# A helical minibinder against the strands and loops of TonB

The target was the energy transducer TonB from Bacteroidales, possibly a single domain of it. The site posed a problem of mixed chemistry: its strands and loops placed hydrophobic side chains, which prefer burial, beside charged and polar ones that need a partner or access to water. The starting binder, 83 residues long, met this surface with its first and third helices. All structures and binding effects described here were computed, and none was measured.

Target sequence: MKRTMIFLLLTLTLCTGSALAQNFGTSSDKVFTAVEQMPQFPGGDSKLMKYISENIKYPETDECVDGQVIVQFVVTKTGEVGDVKVVRHLHPMFDEEAVRVVKSLPKFIPGRMNGVPVNVWYTLPVRFHPEHNIPESLSPIDGIIIE

Starting binder: DDEDEREEEEYVEMMLDVLEVELEQLREEVKEVEDEEFAQMFRSLEAMLKEIKNSDASPDEKAEQIELLYRLARIFALLLMQQ

Predicted starting complex, target first:
Amino acid sequence: MKRTMIFLLLTLTLCTGSALAQNFGTSSDKVFTAVEQMPQFPGGDSKLMKYISENIKYPETDECVDGQVIVQFVVTKTGEVGDVKVVRHLHPMFDEEAVRVVKSLPKFIPGRMNGVPVNVWYTLPVRFHPEHNIPESLSPIDGIIIE
Amino acid sequence: DDEDEREEEEYVEMMLDVLEVELEQLREEVKEVEDEEFAQMFRSLEAMLKEIKNSDASPDEKAEQIELLYRLARIFALLLMQQ
Repeated sequence: MKRTMIFLLLTLTLCTGSALAQNFGTSSDKVFTAVEQMPQFPGGDSKLMKYISENIKYPETDECVDGQVIVQFVVTKTGEVGDVKVVRHLHPMFDEEAVRVVKSLPKFIPGRMNGVPVNVWYTLPVRFHPEHNIPESLSPIDGIIIE
Repeated sequence: DDEDEREEEEYVEMMLDVLEVELEQLREEVKEVEDEEFAQMFRSLEAMLKEIKNSDASPDEKAEQIELLYRLARIFALLLMQQ
């Protein structure tokens, strides 16, 4: 009795929500920029940043690049990482590495609109720190100075 | 400890850049709506971001302000989508 009534109330709420959604025009393939519940990495933002820091590789370059690449990607309604694009560039090699690491991300908890999982754009900074302001290929036995 | 505070400061700076990108993209949507009330609300969001960036507040305080601003920006974006 109680569980049956709860299910009927939930069904009625969904029907009411659908009527309101008809006025706004919905699409099954839509990718939302804002939702009531944003996608979340399992374990939260700290785990996401830890994953990035553990998997990011500083590109070999003659330049000391200190900054971040900002990427946007689709978190699908199943939590998969979909389309990835760079929205704030740093350097082509660093942009490529940021895209690589983002494509390697495990599943997210999907975003929701009106209690329904939907595709959502997610914005993620990818930070690069130069090690001692010297490229990795120029470690303590650097060949550049010798040249 | 000091190491935890440095990590929090870096997190804050990264999240401020994310908010800046989000607001830049939202600005284009606000222009399309052509509604002065939404334009004023958006300018308030921009002012809050600038205030957080220029503040000498602790990283923990900035993180709380960033979370609030992010929630407000999401609510604002949802209201815009209804236009």

## Where the two helices meet the target

Step 1 made the substitutions D17->F, E22->Y and R74->F. The binder's D17 and E22 had hydrogen-bonded to target Q68 and T123, respectively, and its R74 had rested on target M38. With these changes, the binder was predicted to bind far less tightly. No reliable pose emerged. Three aromatic rings may have crowded the site, but none could be blamed individually.

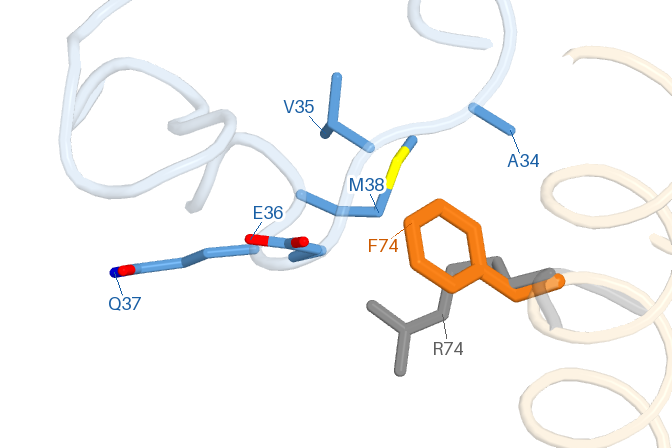
R74->F laid onto the earlier pose near target A34 to M38, with the old side chain gray, the new one orange and target residues blue. Dashes in these pictures mark polar contacts in a single prediction; the text follows the consensus of the predictions, so the two can differ.

Step 2 combined E13->D, D17->G and L78->I. Binder E13 had grazed target Q68, D17 had hydrogen-bonded to it, and L78 had lain against target V35, E36 and M113. Compared with the starting binder, this variant showed a large gain in predicted affinity and became the working design. D13 still grazed Q68, G17 lightly touched Q68 and target I70, and I78 exchanged M113 for target A34. The pose shifted, bringing binder E10 against target R127. Removing the side chain at 17 may have let the helix settle, although no substitution was tested alone.

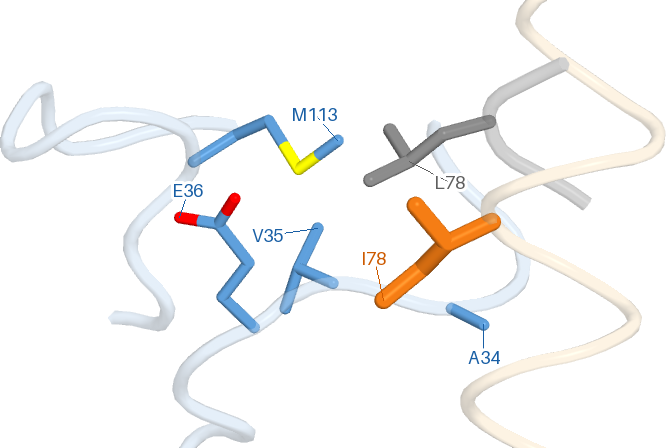
L78->I beside target A34, V35, E36 and M113.

Step 3 tried Q25->V, replacing a hydrogen-bond partner of target Q72. It made the modelled binding worse and was dropped. Valine scarcely reached Q72, and the pose moved, ending binder E10's packing on target H129. The position probably needed a long polar side chain.

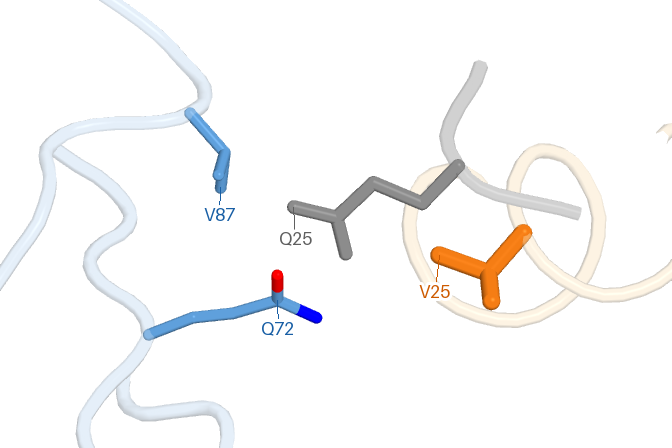
Q25->V near target Q72 and V87.

Step 4 introduced E67->K and L80->V in the third helix, where neither residue had steadily touched the target. The pair was predicted to benefit binding and joined the working design. Neither new residue made steady contact, but the pose shifted and binder E29 gained a hydrogen bond to target T33. Any effect was presumably indirect.

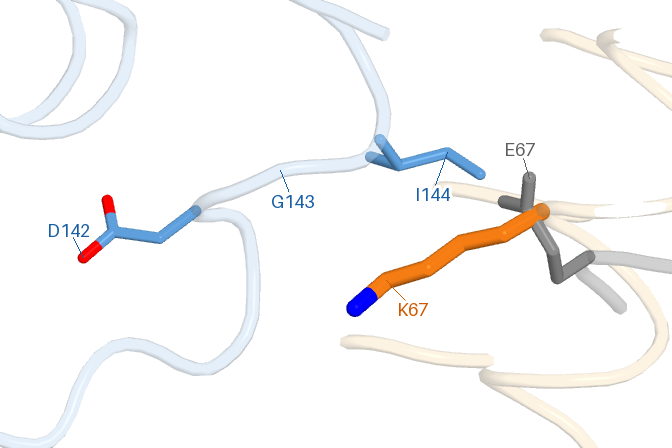
E67->K near target D142, G143 and I144.

## The first helix along the strands

Step 5 made E20->V and E24->I, replacing two glutamates that formed salt bridges with target R88. The binder was predicted to hold the target far less tightly, and the pair was rejected. Neither hydrophobic residue kept steady contact, and binder V21 also left R88 as the pose moved. The arginine apparently needed an acidic partner.

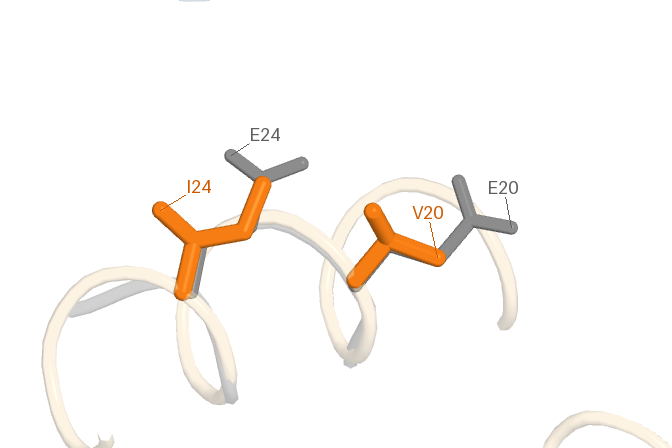
E20->V and E24->I, with the old binder laid onto the new pose and no target residue close enough to draw.

Step 6 combined E10->S, V18->H and Q25->Y. Binder E10 had formed a salt bridge with target R127 and a hydrogen bond with H129, V18 had covered target T123 and P125, and Q25 had bonded to target Q72. Relative to the working design, computed affinity fell sharply. No dependable pose remained, so lost polar contacts could not be separated from added bulk.

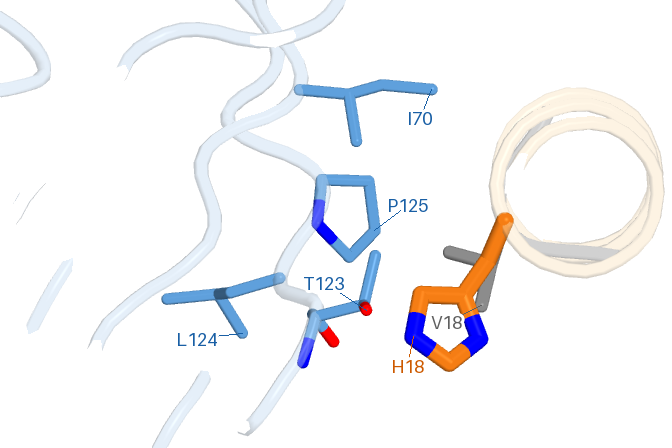
V18->H laid onto the earlier pose, near target I70, T123, L124 and P125.

Step 7 tried Q25->R and E29->Q, at the binder's hydrogen bonds to target Q72 and T33. The pair made about no difference to predicted binding and was not kept. Both bonds survived, and R25 also lay against target T33 and W121. Arginine seemed to supply the reach and polarity that valine had lacked.

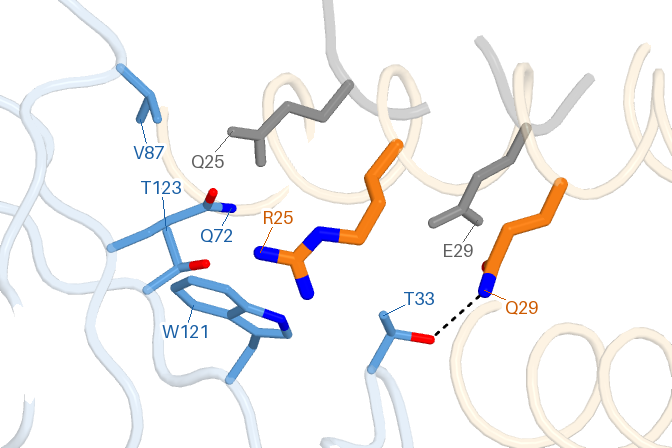
Q25->R and E29->Q near target T33, Q72 and W121.

Step 8 was V18->A, trimming the side chain over target T123 and P125. It appeared inconsequential for modelled binding, and valine stayed. Alanine touched only P125, and binder E29 lost its bond to target T33 in a shifted pose. A small nonpolar group was apparently enough here.

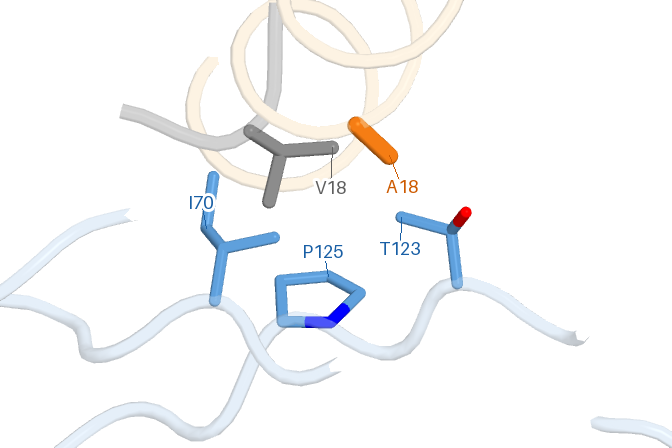
V18->A beside target I70, T123 and P125.

## The third helix and the flanking loops

Step 9 combined E7->V, A77->W and M81->L. Binder E7 had made no steady contact, A77 had brushed target A34, and M81 had covered target F32 and A34. With these substitutions, the binder was expected to bind less tightly, and they were discarded. V7 stayed clear, W77 lay on target T33 and A34, and L81 only skimmed that pair. Binder R74 gained a bond to the T33 backbone while E29 lost its bond to T33. Losing the F32 contact may have outweighed the additions.

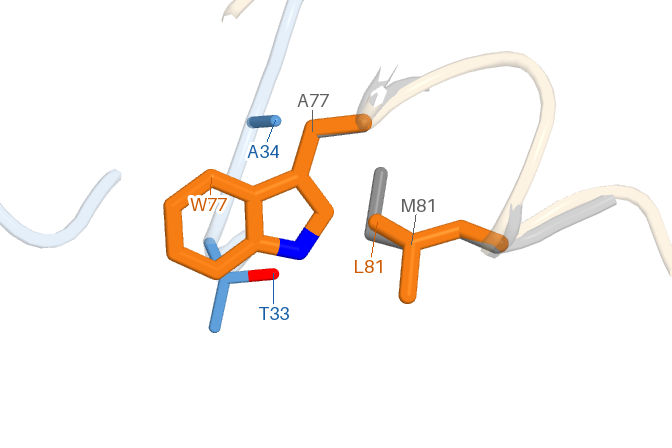
M81->L and A77->W near target T33 and A34, with the old binder laid onto the new pose.

Step 10 made M14->L, R71->V and L79->F. Only binder M14 had been in steady contact, against target Q68, P125 and R127. The variant showed a loss of predicted affinity and was set aside. L14 kept all three partners, while V71 and F79 found none. Binder M81 gained contact with target T33 and E29 lost its bond there, but these small changes did not clearly explain the result.

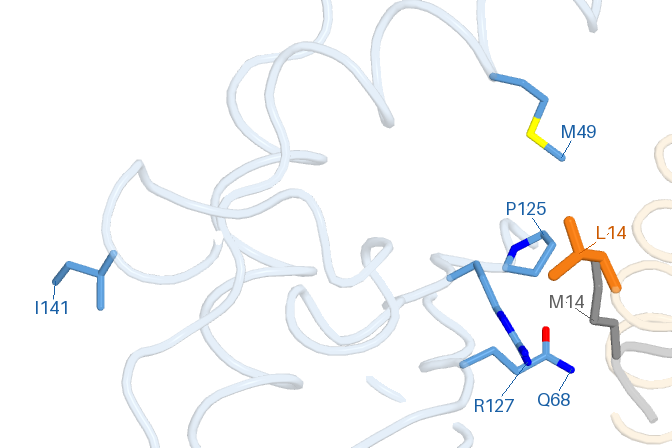
M14->L among target Q68, P125 and R127.

Step 11 tried R74->D, reversing the charge of the residue on target M38. This made the computed binding worse, so arginine stayed. Aspartate still touched M38, but the pose moved, breaking hydrogen bonds from the binder's D13 backbone to target Q68 and from its E29 to target T33. Arginine's length or charge may have helped seat the binder.

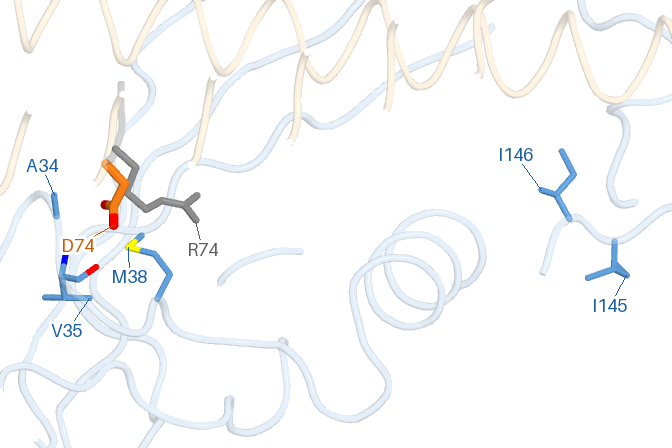
R74->D near target A34, V35, M38, I145 and I146.

## The contact face of the first helix

Step 12 paired D4->Q with E22->P. Binder D4 had made no steady contact, whereas E22 had hydrogen-bonded to target T123. The pair was predicted to harm binding and was dropped. Q4 stayed clear and P22 hardly touched T123. Binder D13 gained a bond to target Q68, but binder M14, V18 and V21 lost target R127, T123 and I70, respectively. Proline, which cannot donate a backbone hydrogen bond, plausibly distorted the helix.

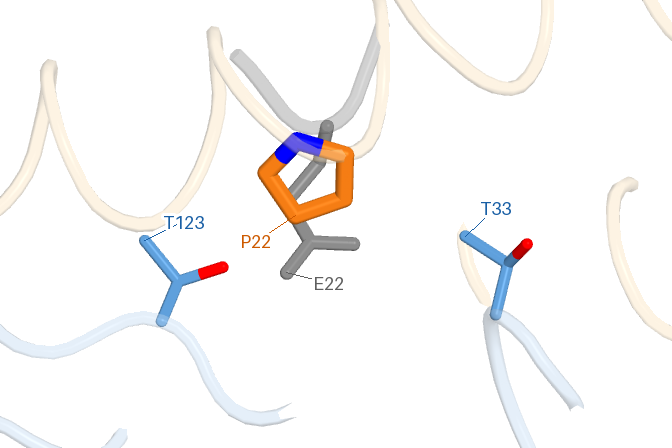
E22->P near target T33 and T123, with the old binder laid onto the new pose.

Step 13 was Y11->E, replacing a ring that rested on target I144. The binder was predicted to bind about as tightly, and tyrosine was retained. E11 had no steady partner, while binder M48, L72 and L79 picked up L8, L12 and C15 near the target's N-terminus. Either the ring contributed little or these contacts compensated.

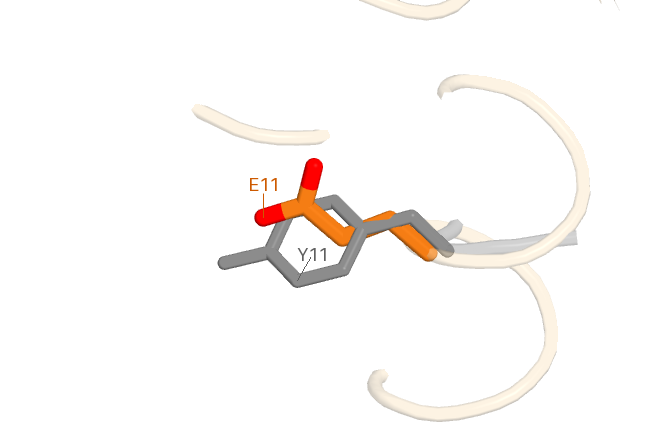
Y11->E, with the old binder laid onto the new pose and no target residue close enough to draw.

Step 14 combined Y11->I and V21->Y. Binder Y11 had touched target I144, and V21 had nestled against target I70, V87 and R88. Against the working design, the variant showed a large loss of predicted affinity. It had no trustworthy pose. Since position 11 had tolerated glutamate, crowding by tyrosine at 21 was the likelier cause.

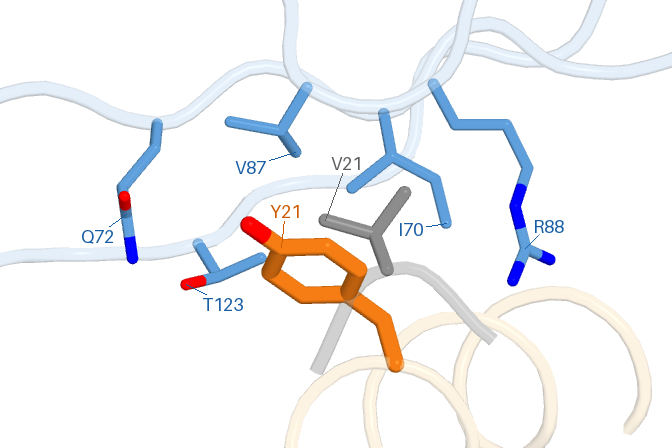
V21->Y among target I70, Q72, V87, R88 and T123.

Step 15 paired M14->L with G17->Y. Binder M14 had contacted target Q68, P125 and R127, and G17 had lightly touched target Q68, I70 and R88. The substitutions made the modelled binding far worse, leaving no credible pose. L14 had been accommodated in step 10, whereas both variants with a ring at 17 lost the pose, suggesting too little room there.

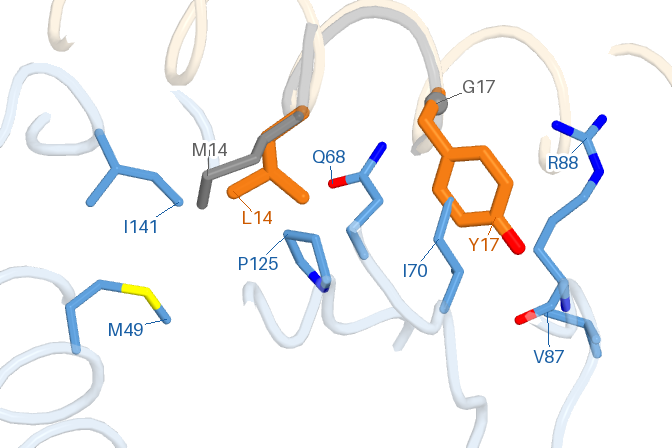
M14->L and G17->Y laid onto the earlier pose, near target Q68, I70, R88 and P125.

## The rim of the interface

Step 16 introduced E7->R and A63->I, at binder positions with no steady target contact. The pair appeared beneficial to predicted binding and entered the working design. The pose shifted, but neither new side chain gained a steady partner, so the contacts left the improvement unexplained.

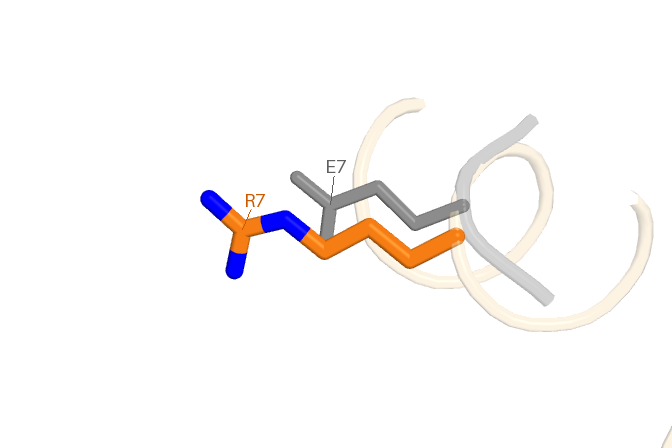
E7->R, with the old binder laid onto the new pose and no target residue close enough to draw.

Step 17 tried D13->Y, where the binder's backbone had hydrogen-bonded to target Q68. With this substitution, the binder was predicted to bind more tightly, and it was kept. Tyrosine preserved the bond and lay against target G67, Q68 and R127. In the shifted pose, binder Y11 met target I141 and I144, binder R74 bonded to the backbone of target E147, and binder E10 lost its packing on target H129. The ring probably helped by covering surface that aspartate could not.

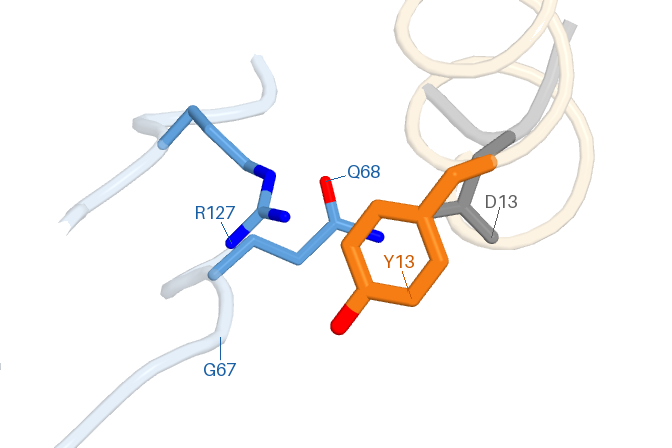
D13->Y against target G67, Q68 and R127.

## What the site favored

The best design overall carried E7->R, E13->Y (by way of aspartate), D17->G, A63->I, E67->K, L78->I and L80->V. Its interface was confidently modelled, and its predicted binding was far better than that of the starting binder.

Final binder: DDEDERREEEYVYMMLGVLEVELEQLREEVKEVEDEEFAQMFRSLEAMLKEIKNSDASPDEKIEQIKLLYRLARIFAILVMQQ

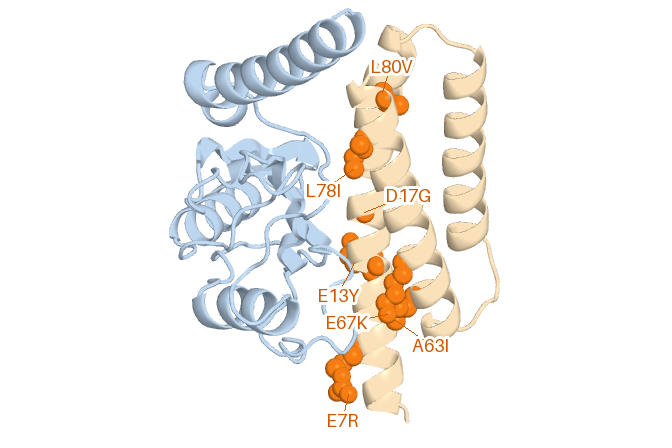
The final complex, with the target pale blue, the binder pale orange and side chains that differ from the start shown as orange spheres.

The predictions favored a first helix with compact side chains facing the target's strands: glycine at 17, valine or alanine at 18 and valine at 21, with M14 on target P125 and R127. An aromatic ring suited position 13. Around these sat polar partners: binder E20 and E24 for target R88, E10 for target R127 and H129, E22 for target T123, and glutamine or arginine at 25 for target Q72.

On the third helix, the predictions favored keeping R74 on target M38, with hydrophobic I78 and M81 against the target's loop from F32 to E36. In the final model, binder Y11, M15, I63, K67, Y70 and R71 also engaged the target's tail from I141 to E147, though their individual worth was not established.

The predictions disfavored stripping both acids from target R88, valine at binder position 25 and aspartate at 74. Rings at 17 or 21 and proline at 22 also looked best avoided, although they were tested only alongside other substitutions.